The target was a domain of unknown function (DUF) from Eubacteriales, based on an E. rectale gene description.

Target sequence: MNDMNGEPLKKHIMDTVKEWQMKIGYRPESMKLYYPAVSLAELLDLPEDAGKEQLQRALLGFAEKEEAFLGKLSFAEREDRWELTVPPEGCTWIHENVPDSPLLTDFIRTITTPGKTLEDVRTCFAHYALPGHPLQEADHVHDGMGRVFFYEGGQPDEYVYCVEEDDFGLTYHRFTMEDYKKII

Starting minibinder: GRPRIIHIDPPSPVDEFLAVIEKPDGERVPVRRLSPDGKKIEAVADSEDPEVLALVEQIVARLARRL

Backbone model:
Amino acid sequence: MNDMNGEPLKKHIMDTVKEWQMKIGYRPESMKLYYPAVSLAELLDLPEDAGKEQLQRALLGFAEKEEAFLGKLSFAEREDRWELTVPPEGCTWIHENVPDSPLLTDFIRTITTPGKTLEDVRTCFAHYALPGHPLQEADHVHDGMGRVFFYEGGQPDEYVYCVEEDDFGLTYHRFTMEDYKKII
Amino acid sequence: GRPRIIHIDPPSPVDEFLAVIEKPDGERVPVRRLSPDGKKIEAVADSEDPEVLALVEQIVARLARRL
Repeated sequence: MNDMNGEPLKKHIMDTVKEWQMKIGYRPESMKLYYPAVSLAELLDLPEDAGKEQLQRALLGFAEKEEAFLGKLSFAEREDRWELTVPPEGCTWIHENVPDSPLLTDFIRTITTPGKTLEDVRTCFAHYALPGHPLQEADHVHDGMGRVFFYEGGQPDEYVYCVEEDDFGLTYHRFTMEDYKKII
Repeated sequence: GRPRIIHIDPPSPVDEFLAVIEKPDGERVPVRRLSPDGKKIEAVADSEDPEVLALVEQIVARLARRL
């Protein structure tokens, strides 16, 4: 019996690919994702200390199950990461079948527009806050020069956004709450 | 106009892309990581434009200092 649950990994792959499609435009090309082993274990609902053989078996099962949607996924261990390649047909499927989030559309427009600031980012997130799911903010854990944004209860968006202003403008990275908890 | 950096991600262990450069005509050129190692910053962009390549070098240098 297969005890893994691949839906969190599927969602994370789709979200990551869609995020970049929104930043650079859709391209009929493969995309590579680089996961630490602990992140893959969590996204597959496996123990945090799952071994390489267990991860490899789970990834093979995941790839077989999702081939109809994401195309023929491939993966390889590279240094301290697992490289997962989404083929062009999987990226096309995501482009055609995963709708653009209004929040993410506006956020990406904000961070890619010269002259925007952390206050503009806060305003963007505040606009989408839902009753019962208030926007939460914190100081950025690692730099002190930025802010962390997320919504209580993970709606309308489940990710934690770490946003900074630096000499290149606004930069960010978003994390699952599980990954974010590991860095604080 | 000249190409400009419109987006830099902090180094991420997940994403292939590190940055976006926008050319004056509006074309967006992704800057891709070459190194699978989450602790090294090596990158390329699919462009022969010397100004874009110079920006890639600036992006790599900036991100490497934060490691």

All structures and shifts in binding were computed predictions, and none was checked by experiment.

## Step 1: F17K and R66Y

The binder's loop residue Phe17 lay against target Trp20, Ile24 and Met31, while its helical Arg66 formed salt bridges with target Glu164 and Asp166. With both replaced, predicted binding was reduced, and the start remained the working design. No reliable placement of the binder emerged. A charge in a hydrophobic patch or the lost salt bridges could have been responsible.

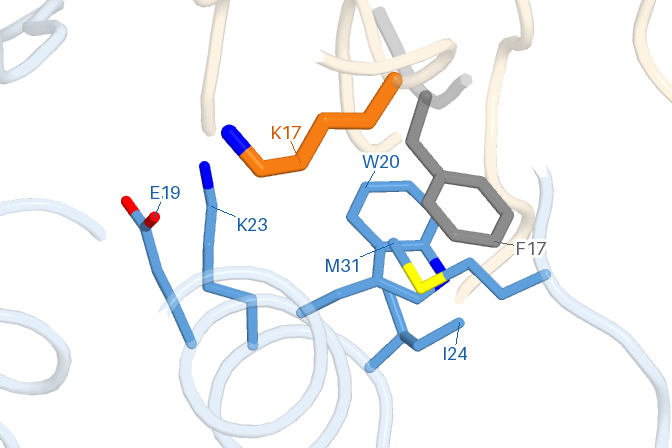
F17K, with the old side chain gray, the new one orange, and target residues including Trp20, Ile24 and Met31 blue. Dashes in these pictures mark polar contacts in a single prediction; a bond that most other predictions lack is treated as absent in the text.

## Step 2: G38N

Gly38, in a binder loop, grazed target Asp80 and Arg81. Asparagine left predicted binding essentially unchanged and was dropped. It found no lasting partner, although binder Pro36 gained contact with target Glu79 and Arg81.

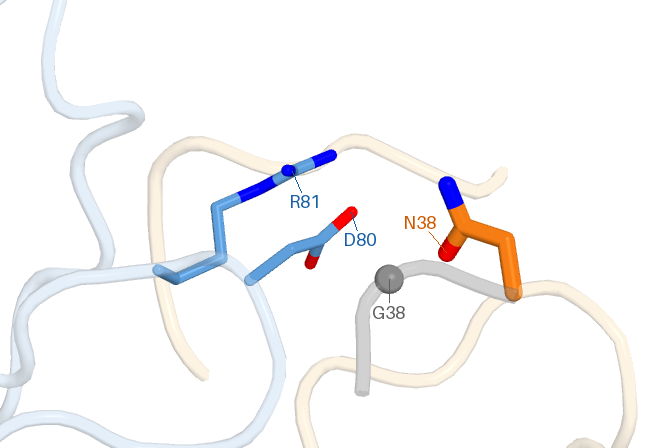
G38N beside target Asp80 and Arg81.

## Step 3: P36A

In the same loop, Pro36 rested on target Tyr34 and Arg78. Alanine came out about level by the score and was not kept. It preserved both contacts and added a backbone hydrogen bond to target Arg81, suggesting that a small side chain sufficed.

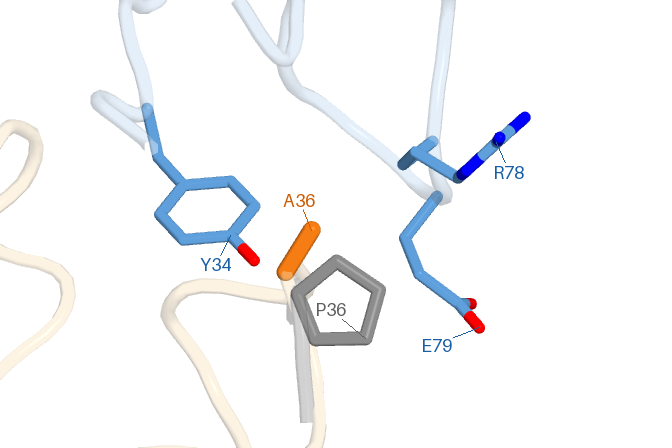
P36A with target Tyr34, Arg78 and Glu79.

## Step 4: P13S and R62Y

The binder's loop residue Pro13 touched target Pro36 and Arg81. Arg62, on its helix, paired with target Asp166 and Asp167 and leaned on Phe168. The modelled interface improved, and both changes entered the working design.

Tyr62 hydrogen-bonded to target Asp166 and lay against it and Phe168, while Ser13 only brushed target His173. Binder Val14 traded packing against target His12 for Tyr34. Either a more flexible loop or the aromatic contact might have explained the gain.

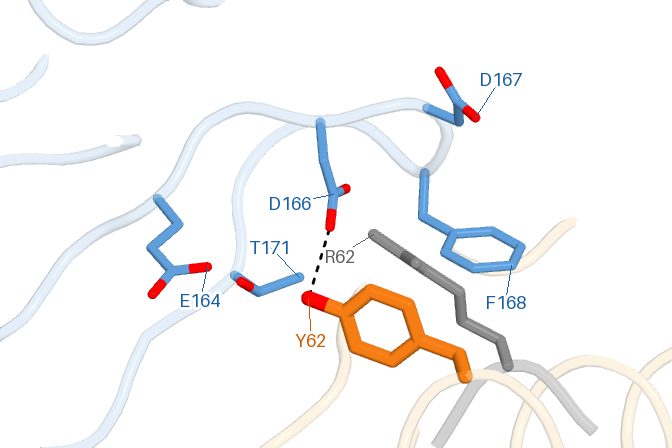
R62Y near target Asp166, Asp167 and Phe168.

## Step 5: G38P

Binder Gly38 still sat at the fringe of target Asp80 and Arg81. Proline was expected to enhance affinity greatly and was carried forward. It hardly met Arg81 itself, but the backbones of binder Ser12 and Ser13 now hydrogen-bonded to that residue, and binder Arg4 bonded to the backbone of target Thr112. Proline probably restrained the loop in a useful shape, as glycine and asparagine could not.

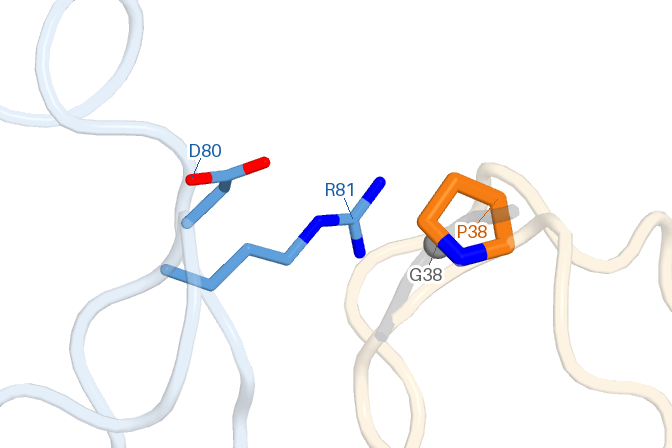
G38P beside target Asp80 and Arg81.

## Step 6: P10Y

Pro10, in a binder loop, touched target His173. The tyrosine variant was superior by the score and became the working design. Its ring reached across target Cys162, Thr171, His173 and Phe175, and this broader coverage likely outweighed polar contacts lost elsewhere.

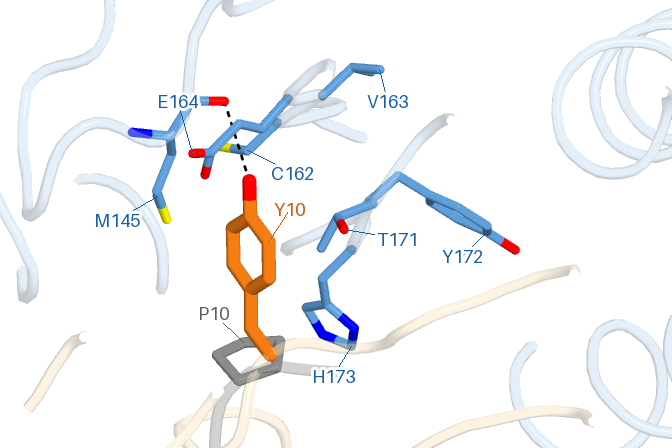
P10Y among target Cys162, Thr171 and His173.

## Step 7: D15S

The binder's loop residue Asp15 sat against target Trp20 and hydrogen-bonded to it. Predicted binding improved with serine, which was adopted. Both interactions survived, so the benefit may have come from keeping the bond without the cost of partly burying a charge.

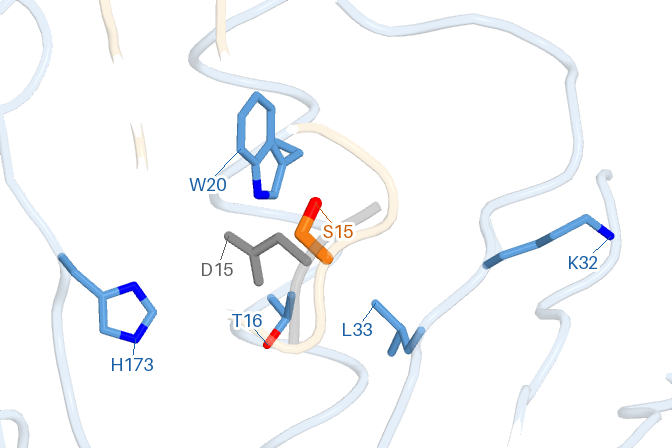
D15S near target Thr16, Trp20 and Leu33.

## Step 8: D37N

Asp37, in a binder loop, lay near the similarly charged target Glu79. Neutralizing it was expected neither to help nor to hurt, so aspartate stayed. Asparagine only skimmed Glu79, and hydrogen bonds to target His140 and Arg78 disappeared elsewhere, perhaps offsetting any relief from repulsion.

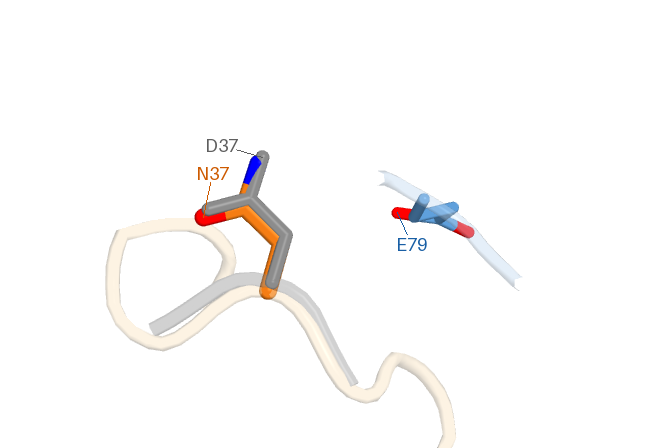
D37N next to target Glu79.

## Step 9: R4M

Arg4, on the binder's first strand, leaned on target Pro114. The modelled interface was about as good with methionine, and the change was set aside. Methionine made the same contact, which apparently needed no charge.

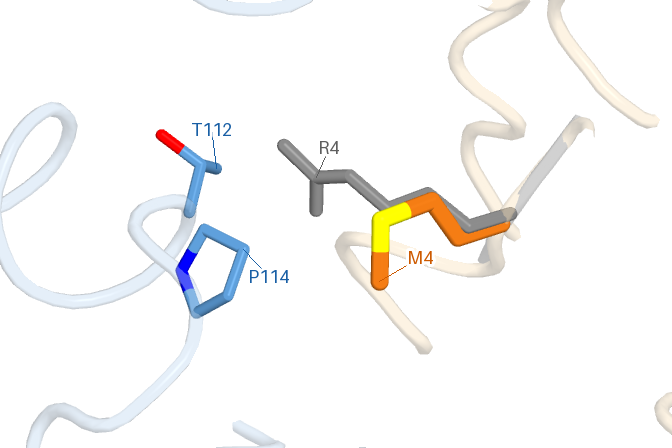
R4M with target Thr112 and Pro114.

## Step 10: Y62R

This reversal removed the binder tyrosine that contacted target Asp166 and Phe168. Predicted binding held steady, and the working design retained Tyr62. Arginine formed a salt bridge with Asp166 and still touched Phe168, so either residue seemed to suit the site. That hinted at P13S as the source of the gain in step 4, though the design had changed since.

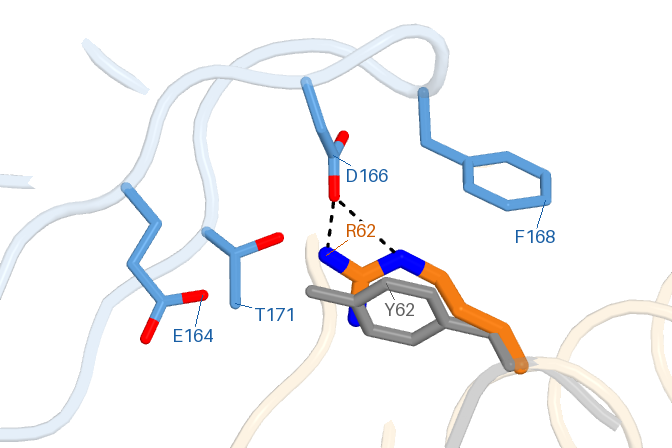
Y62R near target Asp166 and Phe168.

## Step 11: E16Y and R66M

The binder's loop residue Glu16 held the backbone of target Lys32 through both its backbone and its side chain. Binder Arg66 paired with target Asp143 and Glu164. Together the changes were expected to hurt, and neither was kept.

Tyr16 lay against target Met31, Lys32 and Tyr34 but kept only the backbone bond, while Met66 scarcely reached Glu164. The added packing probably failed to repay the lost polar interactions, though the blame could not be divided.

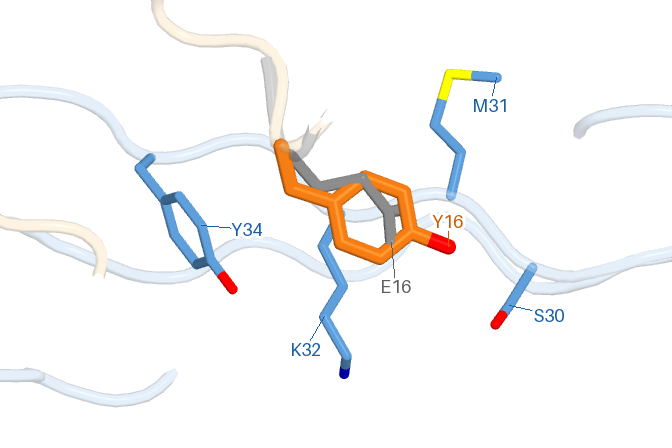
E16Y alongside target Met31, Lys32 and Tyr34.

## Step 12: V14G

Val14, in a binder loop, nestled against target Tyr34 and Tyr35 and shared a backbone hydrogen bond with Tyr34. The modelled interface deteriorated with glycine, so valine stayed. That bond persisted, but the packing vanished, as did the bonds from binder Ser12 and Ser13 to target Arg81. A side chain here likely both covered the tyrosines and steadied the loop.

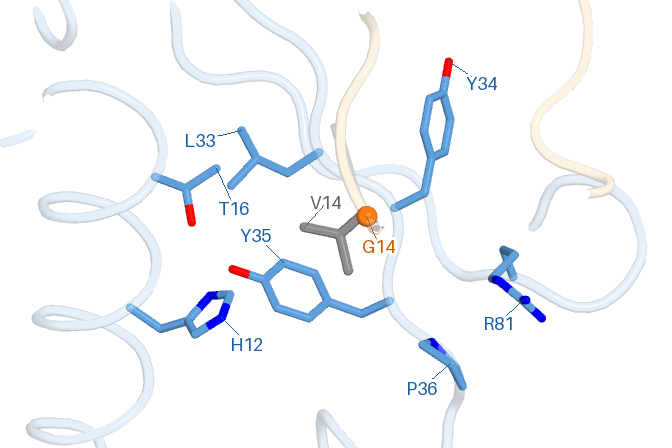
V14G with target Tyr34, Tyr35 and Arg81.

## Step 13: I8V and P36A

Ile8, on the binder's first strand, touched target Phe168 and Thr171, and binder Pro36 now met target Tyr34, Arg78, Glu79 and Arg81. Trimming both made little difference to predicted binding, and the pair was dropped. Val8 retained Phe168, and Ala36 retained Tyr34 and Arg78, suggesting that the other contacts were dispensable.

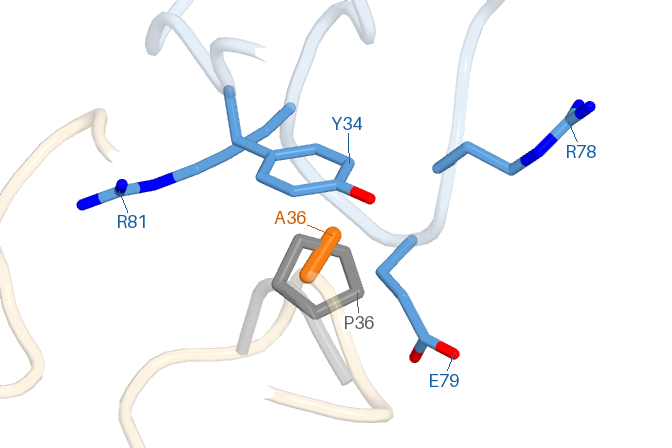
P36A amid target Tyr34, Arg78, Glu79 and Arg81.

## Step 14: E16Y and P36W

Binder Glu16 gripped the backbone of target Lys32, while binder Pro36 sat against target Tyr34, Arg78, Glu79 and Arg81. The doubly aromatic variant was far inferior by the score and was discarded.

Tyr16 touched target Lys32 and Tyr34 but made neither hydrogen bond. Trp36 lost target Arg78, though its backbone bonded to Glu79. Two bulky rings around Tyr34 may have pushed the backbones apart, but neither change was tested alone.

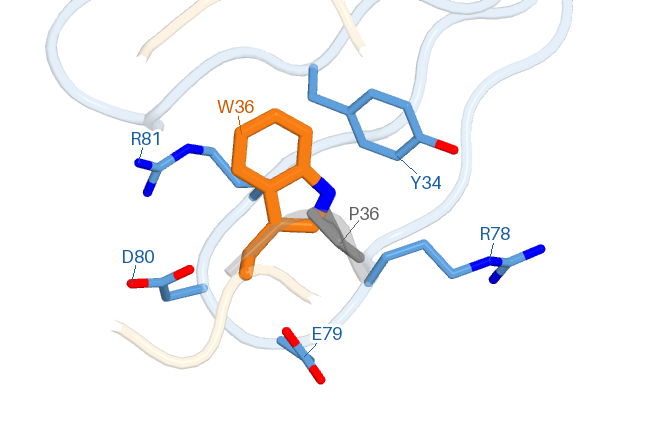
P36W with target Tyr34, Arg78, Glu79 and Arg81.

## Step 15: R33V

Arg33, in a binder loop, lay along target Tyr34, close to the positive charge of target Arg81. Valine was expected to reduce affinity sharply and was rejected. It hardly reached Tyr34, binder Val14 also lost its packing there, and hydrogen bonds to target His140 and Arg81 were lost elsewhere. Arginine's reach apparently mattered more than any repulsion.

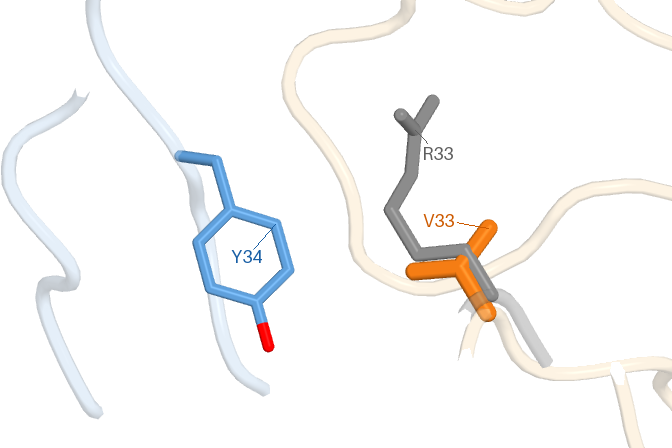
R33V beside target Tyr34.

## Step 16: V14M

Binder Val14, against target Tyr34 and Tyr35, was exchanged for a longer side chain. Predicted binding was about the same, and valine remained. Methionine preserved those contacts and the backbone bond, and also reached target Pro36. Taken with glycine, this suggested that hydrophobic coverage mattered while extra length added little.

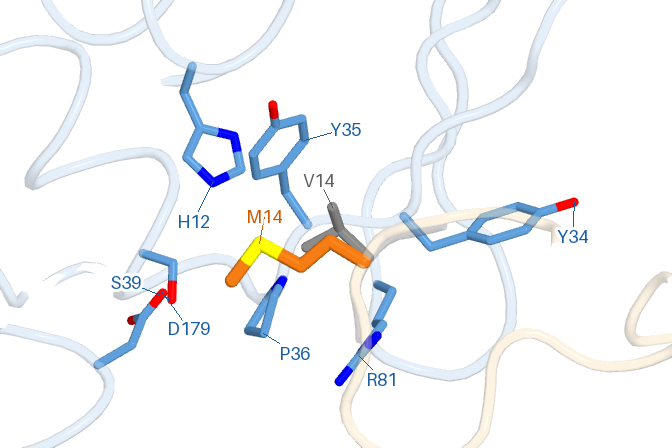
V14M near target Tyr34, Tyr35 and Pro36.

## Step 17: Q58S

Gln58, on the binder's helix, made glancing contact with target Phe168. The change was neutral by the score and was not adopted. Serine had no persistent target partner, consistent with a peripheral position.

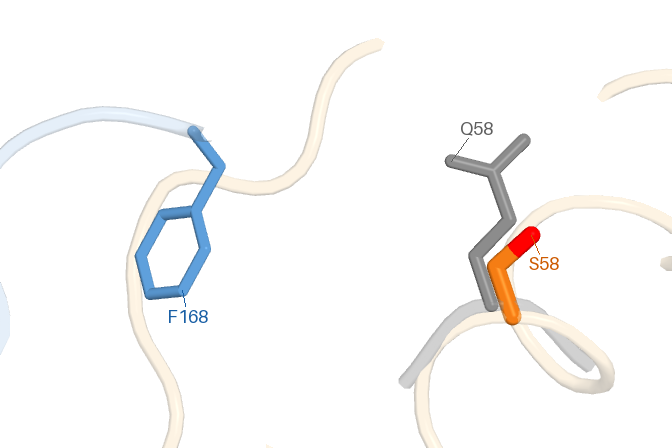
Q58S near target Phe168.

## Step 18: Y10Q and P36I

Binder Tyr10 by now hydrogen-bonded to target His140 and Glu164 and covered Cys162, His173 and Phe175. Binder Pro36 still met target Tyr34, Arg78, Glu79 and Arg81. Predicted binding was reduced, and the working design stood.

Gln10 kept only His173, and Ile36 only Tyr34 and Arg78. Since alanine had shed the same contacts at position 36 harmlessly, losing tyrosine was the likelier cause, although isoleucine's bulk could have contributed.

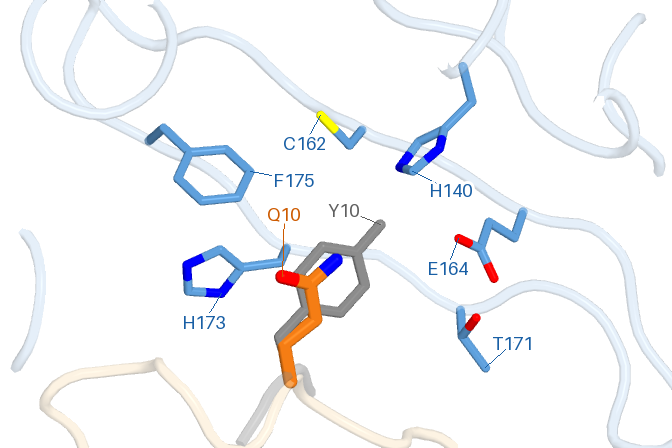
Y10Q among target His140, Cys162, Glu164, His173 and Phe175.

## The resulting design

The best design carried P10Y, P13S, D15S, G38P and R62Y, and its predicted binding was far better than that of the start.

Final sequence: GRPRIIHIDYPSSVSEFLAVIEKPDGERVPVRRLSPDPKKIEAVADSEDPEVLALVEQIVAYLARRL

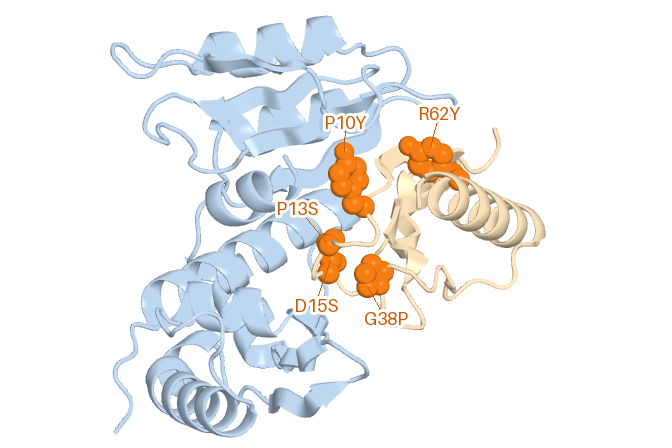
The final complex, with the target pale blue, the binder pale orange, and side chains that differ from the start as orange spheres.

## What the predictions favored

On the binder, the predictions favored tyrosine at position 10, spanning the target surface around His173 and Phe175, and a small, neutral hydrogen-bonding residue at 15, beside target Trp20. Around target Tyr34, they favored valine or methionine at 14, a long arginine at 33, and compact proline or alanine at 36. Proline at 38 brought a large predicted gain, probably through loop shape, while position 62 accepted tyrosine or arginine against target Asp166 and Phe168.

Paired changes gave less certain support for keeping binder Phe17 on its hydrophobic patch, Glu16 bonded to the target backbone, and Arg66 near the target's acidic residues. The predictions argued against glycine at 14, a short side chain at 33 and, more tentatively, a charge at 17 or bulky aromatics at 16 and 36 together.